# Reading a nanobody interface with an ABM domain-containing protein

The nanobody studied here covers a mostly helical surface of its target, an ABM domain-containing protein. Two stretches of the target chain form the site, which mixes nonpolar side chains with charged ones and runs into a loop at one end.

Target sequence: MTDETVCIYHLTLDPANFETFEELVGRIVSATRQEPGTLSYEYSVNADQTAAHIVERYRTPDLLGHLKDTFAPFAERFLELVTIEQLFVYGSTTPEIRATLDGFGAIYMTLFDGFTR

Starting nanobody: DVQLVESGGGLVQAGGSLRLSCAASGFTFSYHAMYWGRQAPGKGREWVSGIFAIVGIKAYASSVKGRFTISRDNAKNTLYLQMNNLKPEDTALYYCAKPPMQMPFQTNNPGDAYWGQGTQVTVSS

A model of the two together, with the target as the first chain:
């Protein structure tokens, strides 16, 4: 039983918006870096800048605070620049986390085998 | 049964304001994202604004950004839309909706969403 939650977002975007998106993400990452409960927070983009992925790892109790306190001020502009195509969620969740992430279209994955060191 | 009942519409002059309310019942309101949509005469439904459950993240269609404010009161199971600086093109039947599970709250394809009957907003020149 881990007290961690992993989120993998699949985003699409117009390449014309990538520079603006990159600037916004820089601000989001800078704010997110201050959160001790956010263990990993990484944005990646494909070569033609039409798709991006976010790979995030949280201590489960701290995930909602990231969304409420850190991401929320950027959320409106973020959602103007990208489309969330899929969100995959791994590890522990709470009813409140699920209620929130369902708004992003979350698909919850159940571990059936494997390990973490 | 899910019920959504809108109120607060009416006739208003351009530049005016209205506040819409949506009373919700039949589900755990605080655990669901909600949105406002509208339908102008002879047009399809248009997503206007949405609000997440729990964290309160809000989003707006570009046509209303800066003029409309969505909010919710979970203790009263009520969704609100404050509409300021109204324009004639805002004339429409406004409805609140409970989006389907696992769909982003931002959709013009309501599919299996539950809607209210709507409240008419008419903005005169």
């Amino acid at each position: 039983m881990t007290d961690e939650t992993v989120c993998i977002y699949h985003l699409t975007l117009d390449p014309a918006n990538f520079e603006t998106f990159e600037e916004l993400v820089g601000r989001i990452v800078s704010a997110t870096r201050q959160e001790p409960g956010t263990l990993s927070y990484e944005y990646s983009v494909n070569a033609d800048q039409t798709a991006a992925h976010i790979v995030e790892r949280y201590r489960t109790p701290d995930l909602l605070g990231h969304l409420k306190d850190t991401f929320a001020p950027f959320a409106e502009r973020f959602l103007e620049l990208v489309t969330i195509e899929q969100l995959f969620v791994y590890g522990s969740t709470t009813p409140e986390i699920r209620a929130t992430l369902d708004g992003f279209g979350a698909i919850y994955m159940t571990l059936f085998d494997g390990f973490t060191r | 049964d899910v019920q959504l009942v809108e109120s607060g519409g009416g006739l208003v002059q351009a530049g005016g304001s209205l506040r819409l309310s949506c009373a919700a019942s039949g589900f755990t309101f605080s655990y669901h994202a909600m949105y406002w949509g509208r339908q102008a005469p002879g047009k399809g439904r248009e997503w206007v604004s949405g609000i997440f459950a729990i964290v309160g993240i809000k989003a707006y269609a570009s046509s209303v950004k800066g003029r409309f404010t969505i909010s919710r009161d979970n203790a009263k199971n009520t969704l609100y839309l404050q509409m300021n600086n109204l324009k004639p093109e805002d004339t429409a039947l406004y409805y609140c909706a409970k989006p389907p599970m696992q769909m982003p709250f931002q959709t013009n394809n309501p599919g299996d969403a539950y809607w209210g009957q709507g409240t008419q907003v008419t903005v005169s020149s």

Residues are numbered sequentially along each chain, not by an antibody scheme. The first target stretch, from L64 to E80, faces the binder's CDR2 and nearby framework, where binder Y60 rests against target E76 and binder K65 forms a salt bridge with target E80. The second, from P95 to G105, meets all three CDRs.

Nothing here is measured: the structures are computed, as is every verdict on whether a substitution strengthens, weakens or maintains binding. Each step modifies the current lead, meaning the best design so far, and is compared with it.

## 1. F52R and I57M

Problem: Could you say whether F52R with I57M, both in CDR2, is a favourable change for binding?

Solution: No, it is predicted to be very unfavourable. In the lead, binder F52 lies against target G103 and F104, and binder I57 against target F71, A72 and A75. The variant cannot be placed reliably on the target. Arginine plausibly brings charge where a nonpolar group fits better, but its effect cannot be separated from that of methionine. The starting design remains the lead.

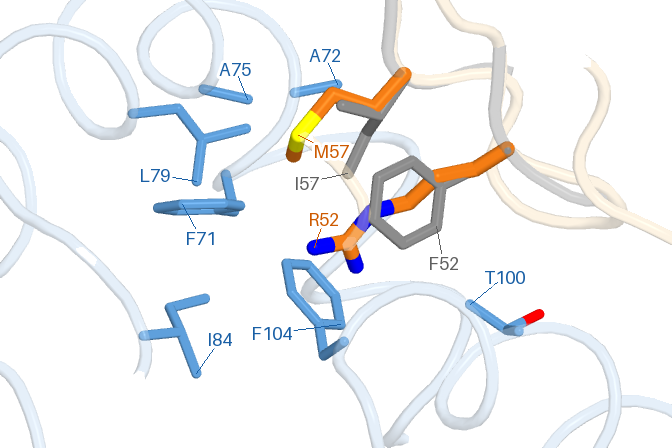
F52R and I57M are laid onto the earlier pose, with old side chains gray, new ones orange and target residues, including F71, A75 and F104, blue. Here and below, any dashes link polar atoms that lie close in one sampled model; the text counts only contacts that most of the models share.

## 2. A53V

Problem: Determine whether the CDR2 variant A53V retains, exceeds or falls short of the current lead's binding.

Solution: Its predicted binding falls far short. Binder A53 sets its methyl group against target A99, and with valine no dependable binding pose emerges. Two alanines can approach closely, so a branched side chain may simply lack room. A53 stays.

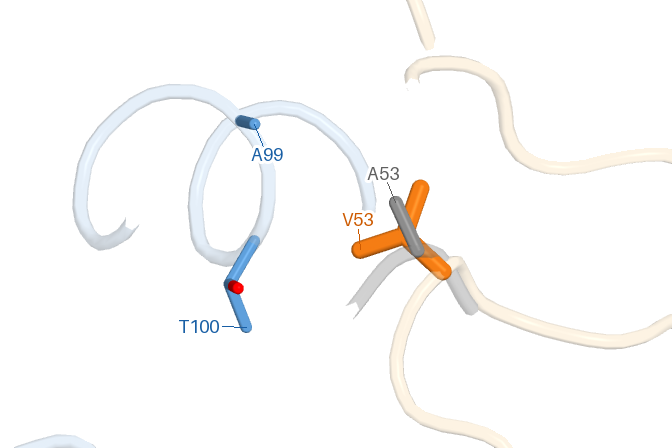
A53V is shown beside target A99 and T100.

## 3. Q102T

Problem: Does Q102T, in CDR3, undermine what the current lead already does well?

Solution: Yes, it undermines predicted binding. Binder Q102 only grazes target D102, G105, A106 and I107, and threonine keeps no consistent contact. Losing so light a touch explains little, although threonine's branching close to the backbone could also alter the shape of CDR3. The substitution is dropped.

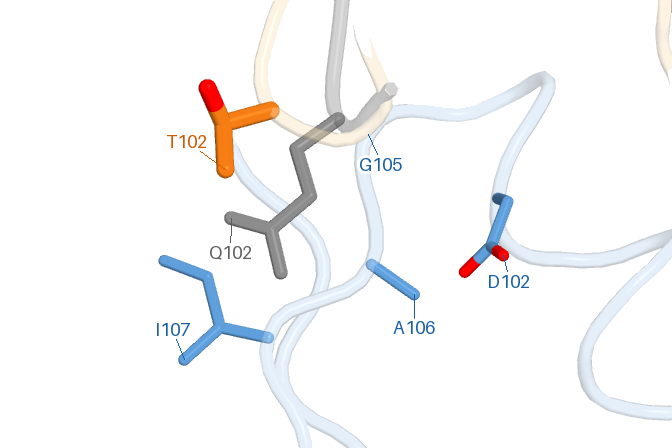
Q102T is shown with target D102, G105, A106 and I107.

## 4. Q102G

Problem: Characterise the binding outcome of Q102G, at the same CDR3 position.

Solution: Binding is predicted to improve. Where glutamine brushed target D102, G105, A106 and I107, glycine brushes just G105 and A106, so added contact at this position is not the explanation. Lacking a side chain, glycine may let CDR3 bend or approach the target loop in a way that glutamine and threonine resist. Q102G joins the lead.

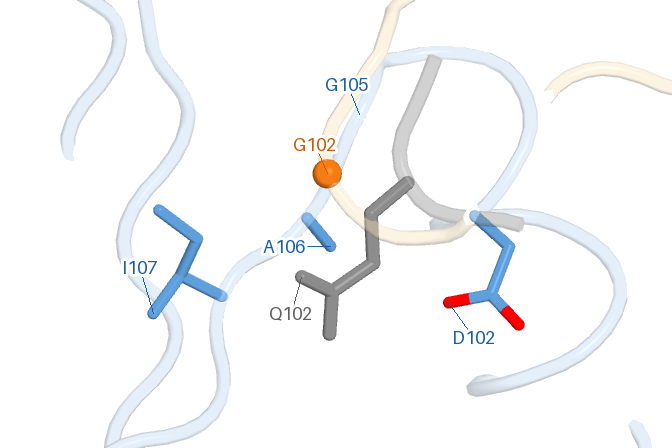
Q102G is shown with target D102, G105, A106 and I107.

## 5. G102A and P104D

Problem: Explain briefly how G102A with P104D, both in CDR3, changes binding.

Solution: The pair severely erodes predicted binding. In the lead, binder G102 skims target G105 and A106, while binder P104 sits against target F104 and G105. The variant has no trustworthy pose. Alanine restricts the backbone more than glycine does, and aspartate replaces a rigid nonpolar ring with a charge. Either or both could be responsible, and neither is kept.

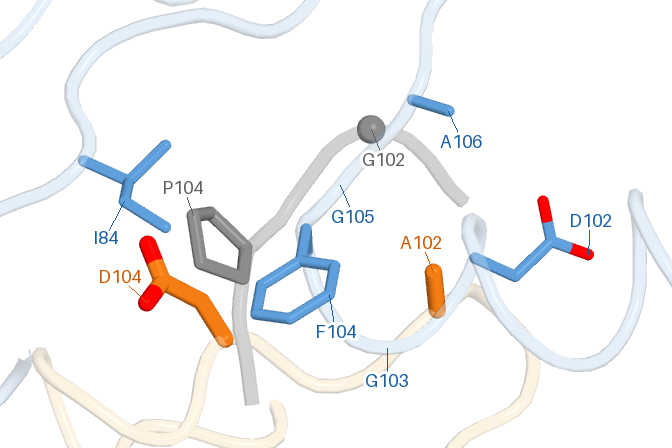
G102A and P104D are shown near target F104, G105 and A106.

## 6. A53N

Problem: Should A53N, in CDR2, go into an affinity-maturation round?

Solution: No; it is expected to undermine binding badly. Alanine's close contact with target A99 gives way to a glancing one with target A99 and T100. The neighbours suffer too: binder Y31 loses its contact with target P95 and its hydrogen bond to target E96, and binder I54 leaves target A99. Since nonpolar valine and polar asparagine both fare poorly, size is the likely limit. A53 stays.

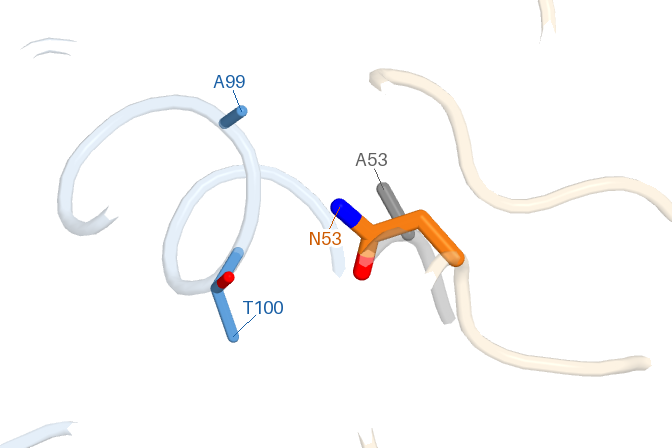
A53N is shown beside target A99 and T100.

## 7. M101K and M103V

Problem: Is M101K with M103V, both in CDR3, a favourable change for binding?

Solution: Yes, it is predicted to be favourable. Binder M101 touched target D102 in the starting design but has no lasting contact in the current lead, and lysine has none either. Binder V103, like the methionine before it, only skims target D102 and G105. The contacts therefore do not explain the gain, and neither substitution can be credited alone. Both join Q102G in the lead.

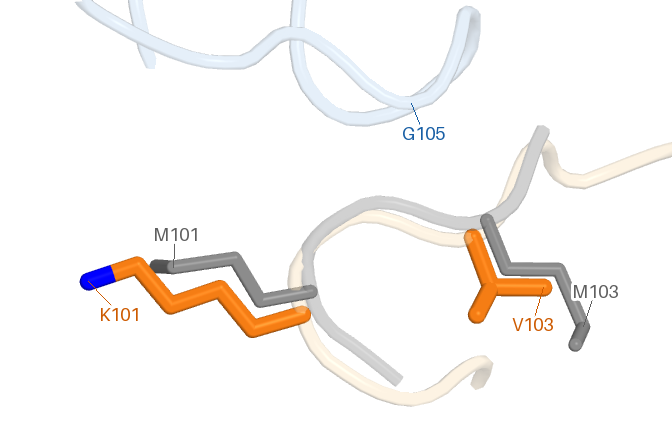
M101K and M103V are shown with target G105.

## 8. P104N

Problem: Determine whether the CDR3 variant P104N retains, exceeds or falls short of the current lead's binding.

Solution: It is computed to fall short. Proline lies against target F104 and G105, whereas asparagine keeps only F104 of that pair and hydrogen-bonds to the backbone of target I84. Binder Q106 also gains hydrogen bonds to the backbone of target V82 and I84. Polar groups must give up water to form such bonds, so the net reward may be too small to replace proline's fit and rigidity. P104 stays.

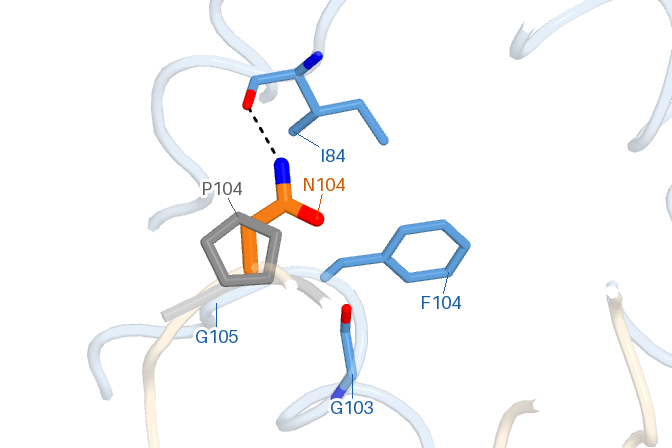
P104N is shown with target I84, G103, F104 and G105.

## 9. F52L

Problem: Does F52L, in CDR2, undermine what the current lead already does well?

Solution: No, it builds on it, with better predicted binding. In this lead, binder F52 contacts target T100, G103 and F104. Leucine gives up T100 but holds the others, and binder F105 now settles against target F104. A smaller side chain that is still nonpolar may leave CDR3 room to share this aromatic patch. F52L is carried forward.

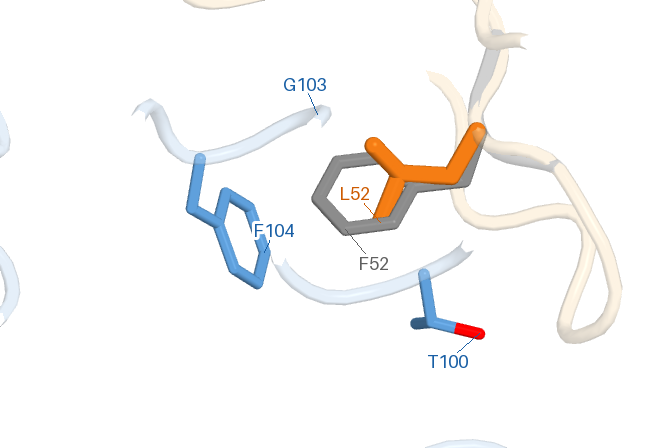
F52L is shown with target T100, G103 and F104.

## 10. V103N

Problem: Characterise the binding outcome of V103N, in CDR3.

Solution: Modelled binding is greatly impaired. The residue itself merely trades a faint contact with target D102 for one with target G103. Next door, however, binder P104 comes away from target F104 and G105, and binder F105 loses its backbone-to-backbone hydrogen bond with target G103. Asparagine may favour a different loop shape from nonpolar valine or methionine, displacing the residues that do the touching. V103 stays.

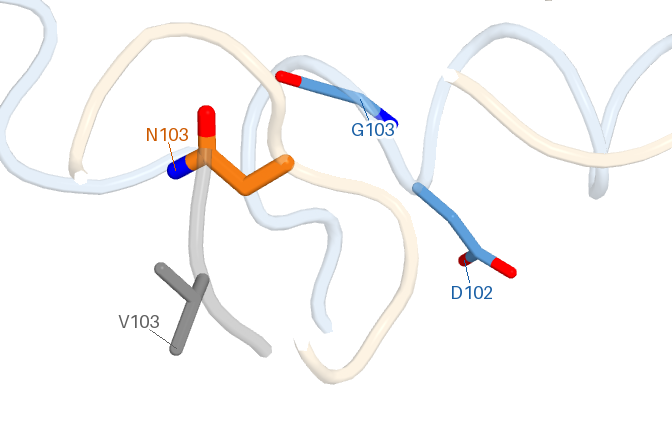
V103N is shown near target D102 and G103, with the old binder laid onto the new pose.

## 11. V55E

Problem: Explain briefly how V55E, in CDR2, changes binding.

Solution: It erodes predicted binding. Binder V55 spans both target stretches, touching L67, K68 and T100. Glutamate finds no stable partner, even with positively charged target K68 in the vicinity. Binder I54 shifts from target E96 and A99 to K68 and T100, binder I57 picks up target L67, and binder Y31 loses its hydrogen bond to target E96. The interface may be rearranging to avoid burying a charge. V55 stays.

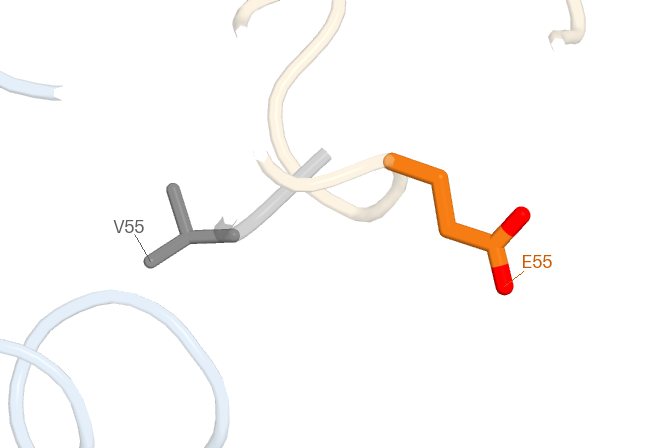
V55E is shown with the old binder laid onto the new pose and no target residue near enough to draw.

## 12. L52P

Problem: Should L52P, in CDR2, go into an affinity-maturation round?

Solution: No; it is expected to weaken binding. Leucine reaches target G103 and F104, but proline reaches only F104. Binder I54 also loses target A99, although binder Q106 gains a contact with target L79. Shrinking this side chain seems to help only up to a point, and proline's constrained backbone may distort CDR2 as well. L52 stays.

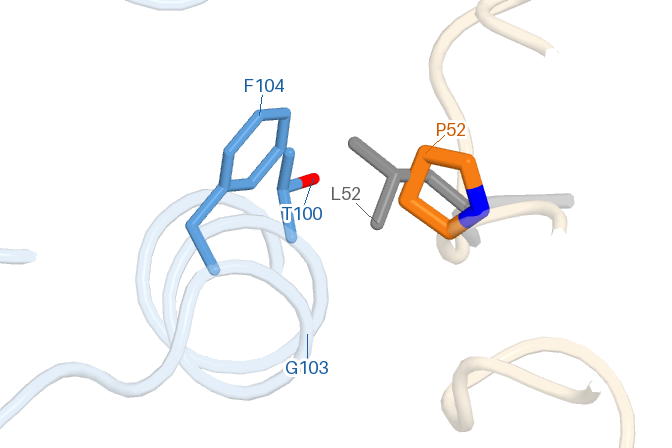
L52P is shown with target T100, G103 and F104.

## 13. Y31K and A59K

Problem: Could you say whether Y31K in CDR1 with A59K in CDR2 is a favourable change?

Solution: No, it is predicted to be strongly unfavourable. Binder Y31 covers target P95, E96 and A99 and hydrogen-bonds to E96. Lysine keeps only A99 and forms no salt bridge with E96, from which binder I54 also parts. Meanwhile binder K59 leans on target L79 and hydrogen-bonds to its backbone, where alanine hardly reached. Loss of the broad tyrosine ring is a plausible cause, but neither substitution is tested alone. Both are dropped.

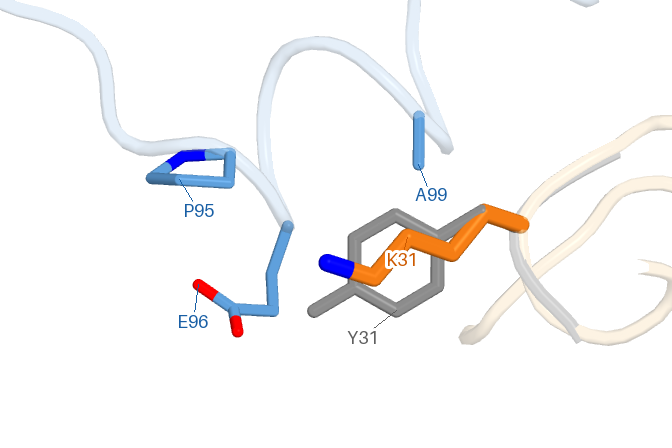
Y31K is shown with target P95, E96 and A99.

## 14. L52H and I57D

Problem: Determine whether L52H with I57D, both in CDR2, retains, exceeds or falls short of the current lead's binding.

Solution: Its computed binding falls far short. In the lead, binder L52 meets target G103 and F104, and binder I57 covers target F71, A72 and A75. The variant's placement is too uncertain to read contacts from. Both substitutions bring polar groups to nonpolar surfaces, which probably cannot repay the cost of shedding water, though each one's share is unknown. The lead is unchanged.

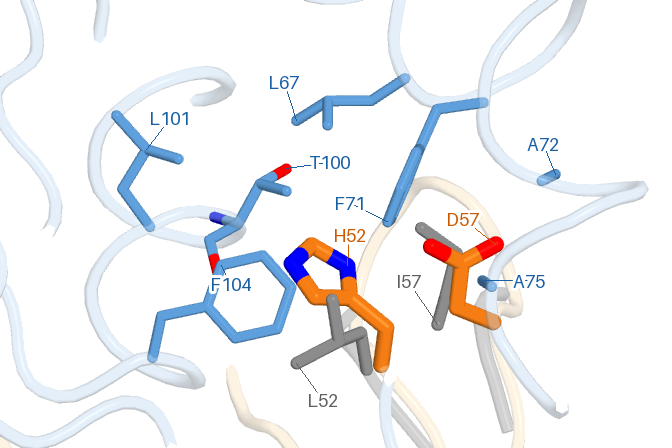
L52H and I57D are laid onto the earlier pose near target F71, A72, A75 and F104.

## 15. L52K and P104I

Problem: Does L52K in CDR2 with P104I in CDR3 undermine what the current lead already does well?

Solution: Yes, it undermines predicted binding severely. Binder L52 and P104 both rest on target F104, with the leucine also touching target G103 and the proline target G105. No convincing pose is found for the variant. Lysine may put charge against the aromatic ring, and isoleucine, though nonpolar, cannot constrain the backbone as proline does. The two effects cannot be separated, and neither substitution is kept.

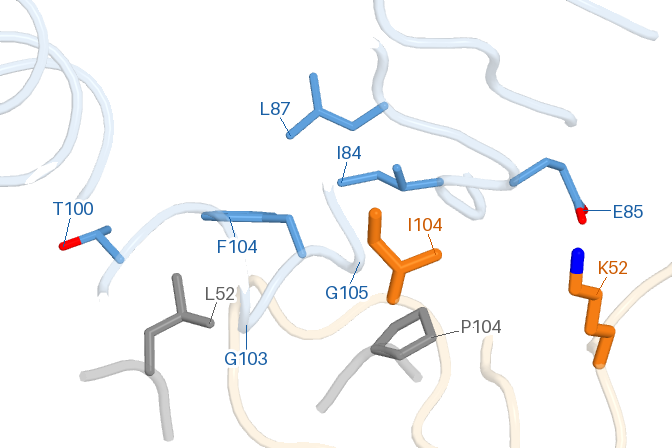
L52K and P104I are shown with target residues including I84, G103, F104 and G105.

## The final design

The best design is the lead from step 9, which carries F52L, M101K, Q102G and M103V. Its predicted binding is far better than that of the starting design, and its interface is modelled with confidence.

Final nanobody: DVQLVESGGGLVQAGGSLRLSCAASGFTFSYHAMYWGRQAPGKGREWVSGILAIVGIKAYASSVKGRFTISRDNAKNTLYLQMNNLKPEDTALYYCAKPPKGVPFQTNNPGDAYWGQGTQVTVSS

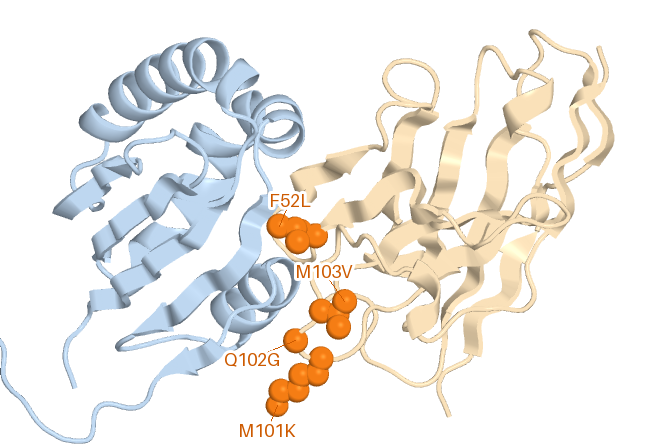
The whole final complex is shown with the target pale blue, the binder pale orange and the side chains that differ from the start as orange spheres.

## What this target wants from a binder

The predictions favour closely fitting nonpolar side chains around target F104, supplied by binder L52, P104 and F105, with a backbone hydrogen bond from binder F105 to target G103. At binder position 52, leucine does better than either phenylalanine or proline. Just before binder P104, the preferred CDR3 has glycine at 102, with K101 and V103 supported as a pair. These residues make little contact and may act through loop shape.

Along the helices, the predictions favour tiny binder A53 against target A99 and nonpolar binder V55 against target L67, K68 and T100. The best design also keeps binder I57 on target F71, A72 and A75, and binder Y31 across target P95, E96 and A99, though these two are varied only alongside other substitutions. Binder I54, Y60 and K65 complete the modelled interface and, like binder F105, are never varied.

The predictions argue against enlarging binder position 53, putting glutamate at 55, threonine at 102 or asparagine at 103, and giving up proline at 104, even for new hydrogen bonds. On the weaker evidence of paired substitutions, they also discourage charged or polar side chains at binder positions 52 and 57, and the loss of tyrosine at 31.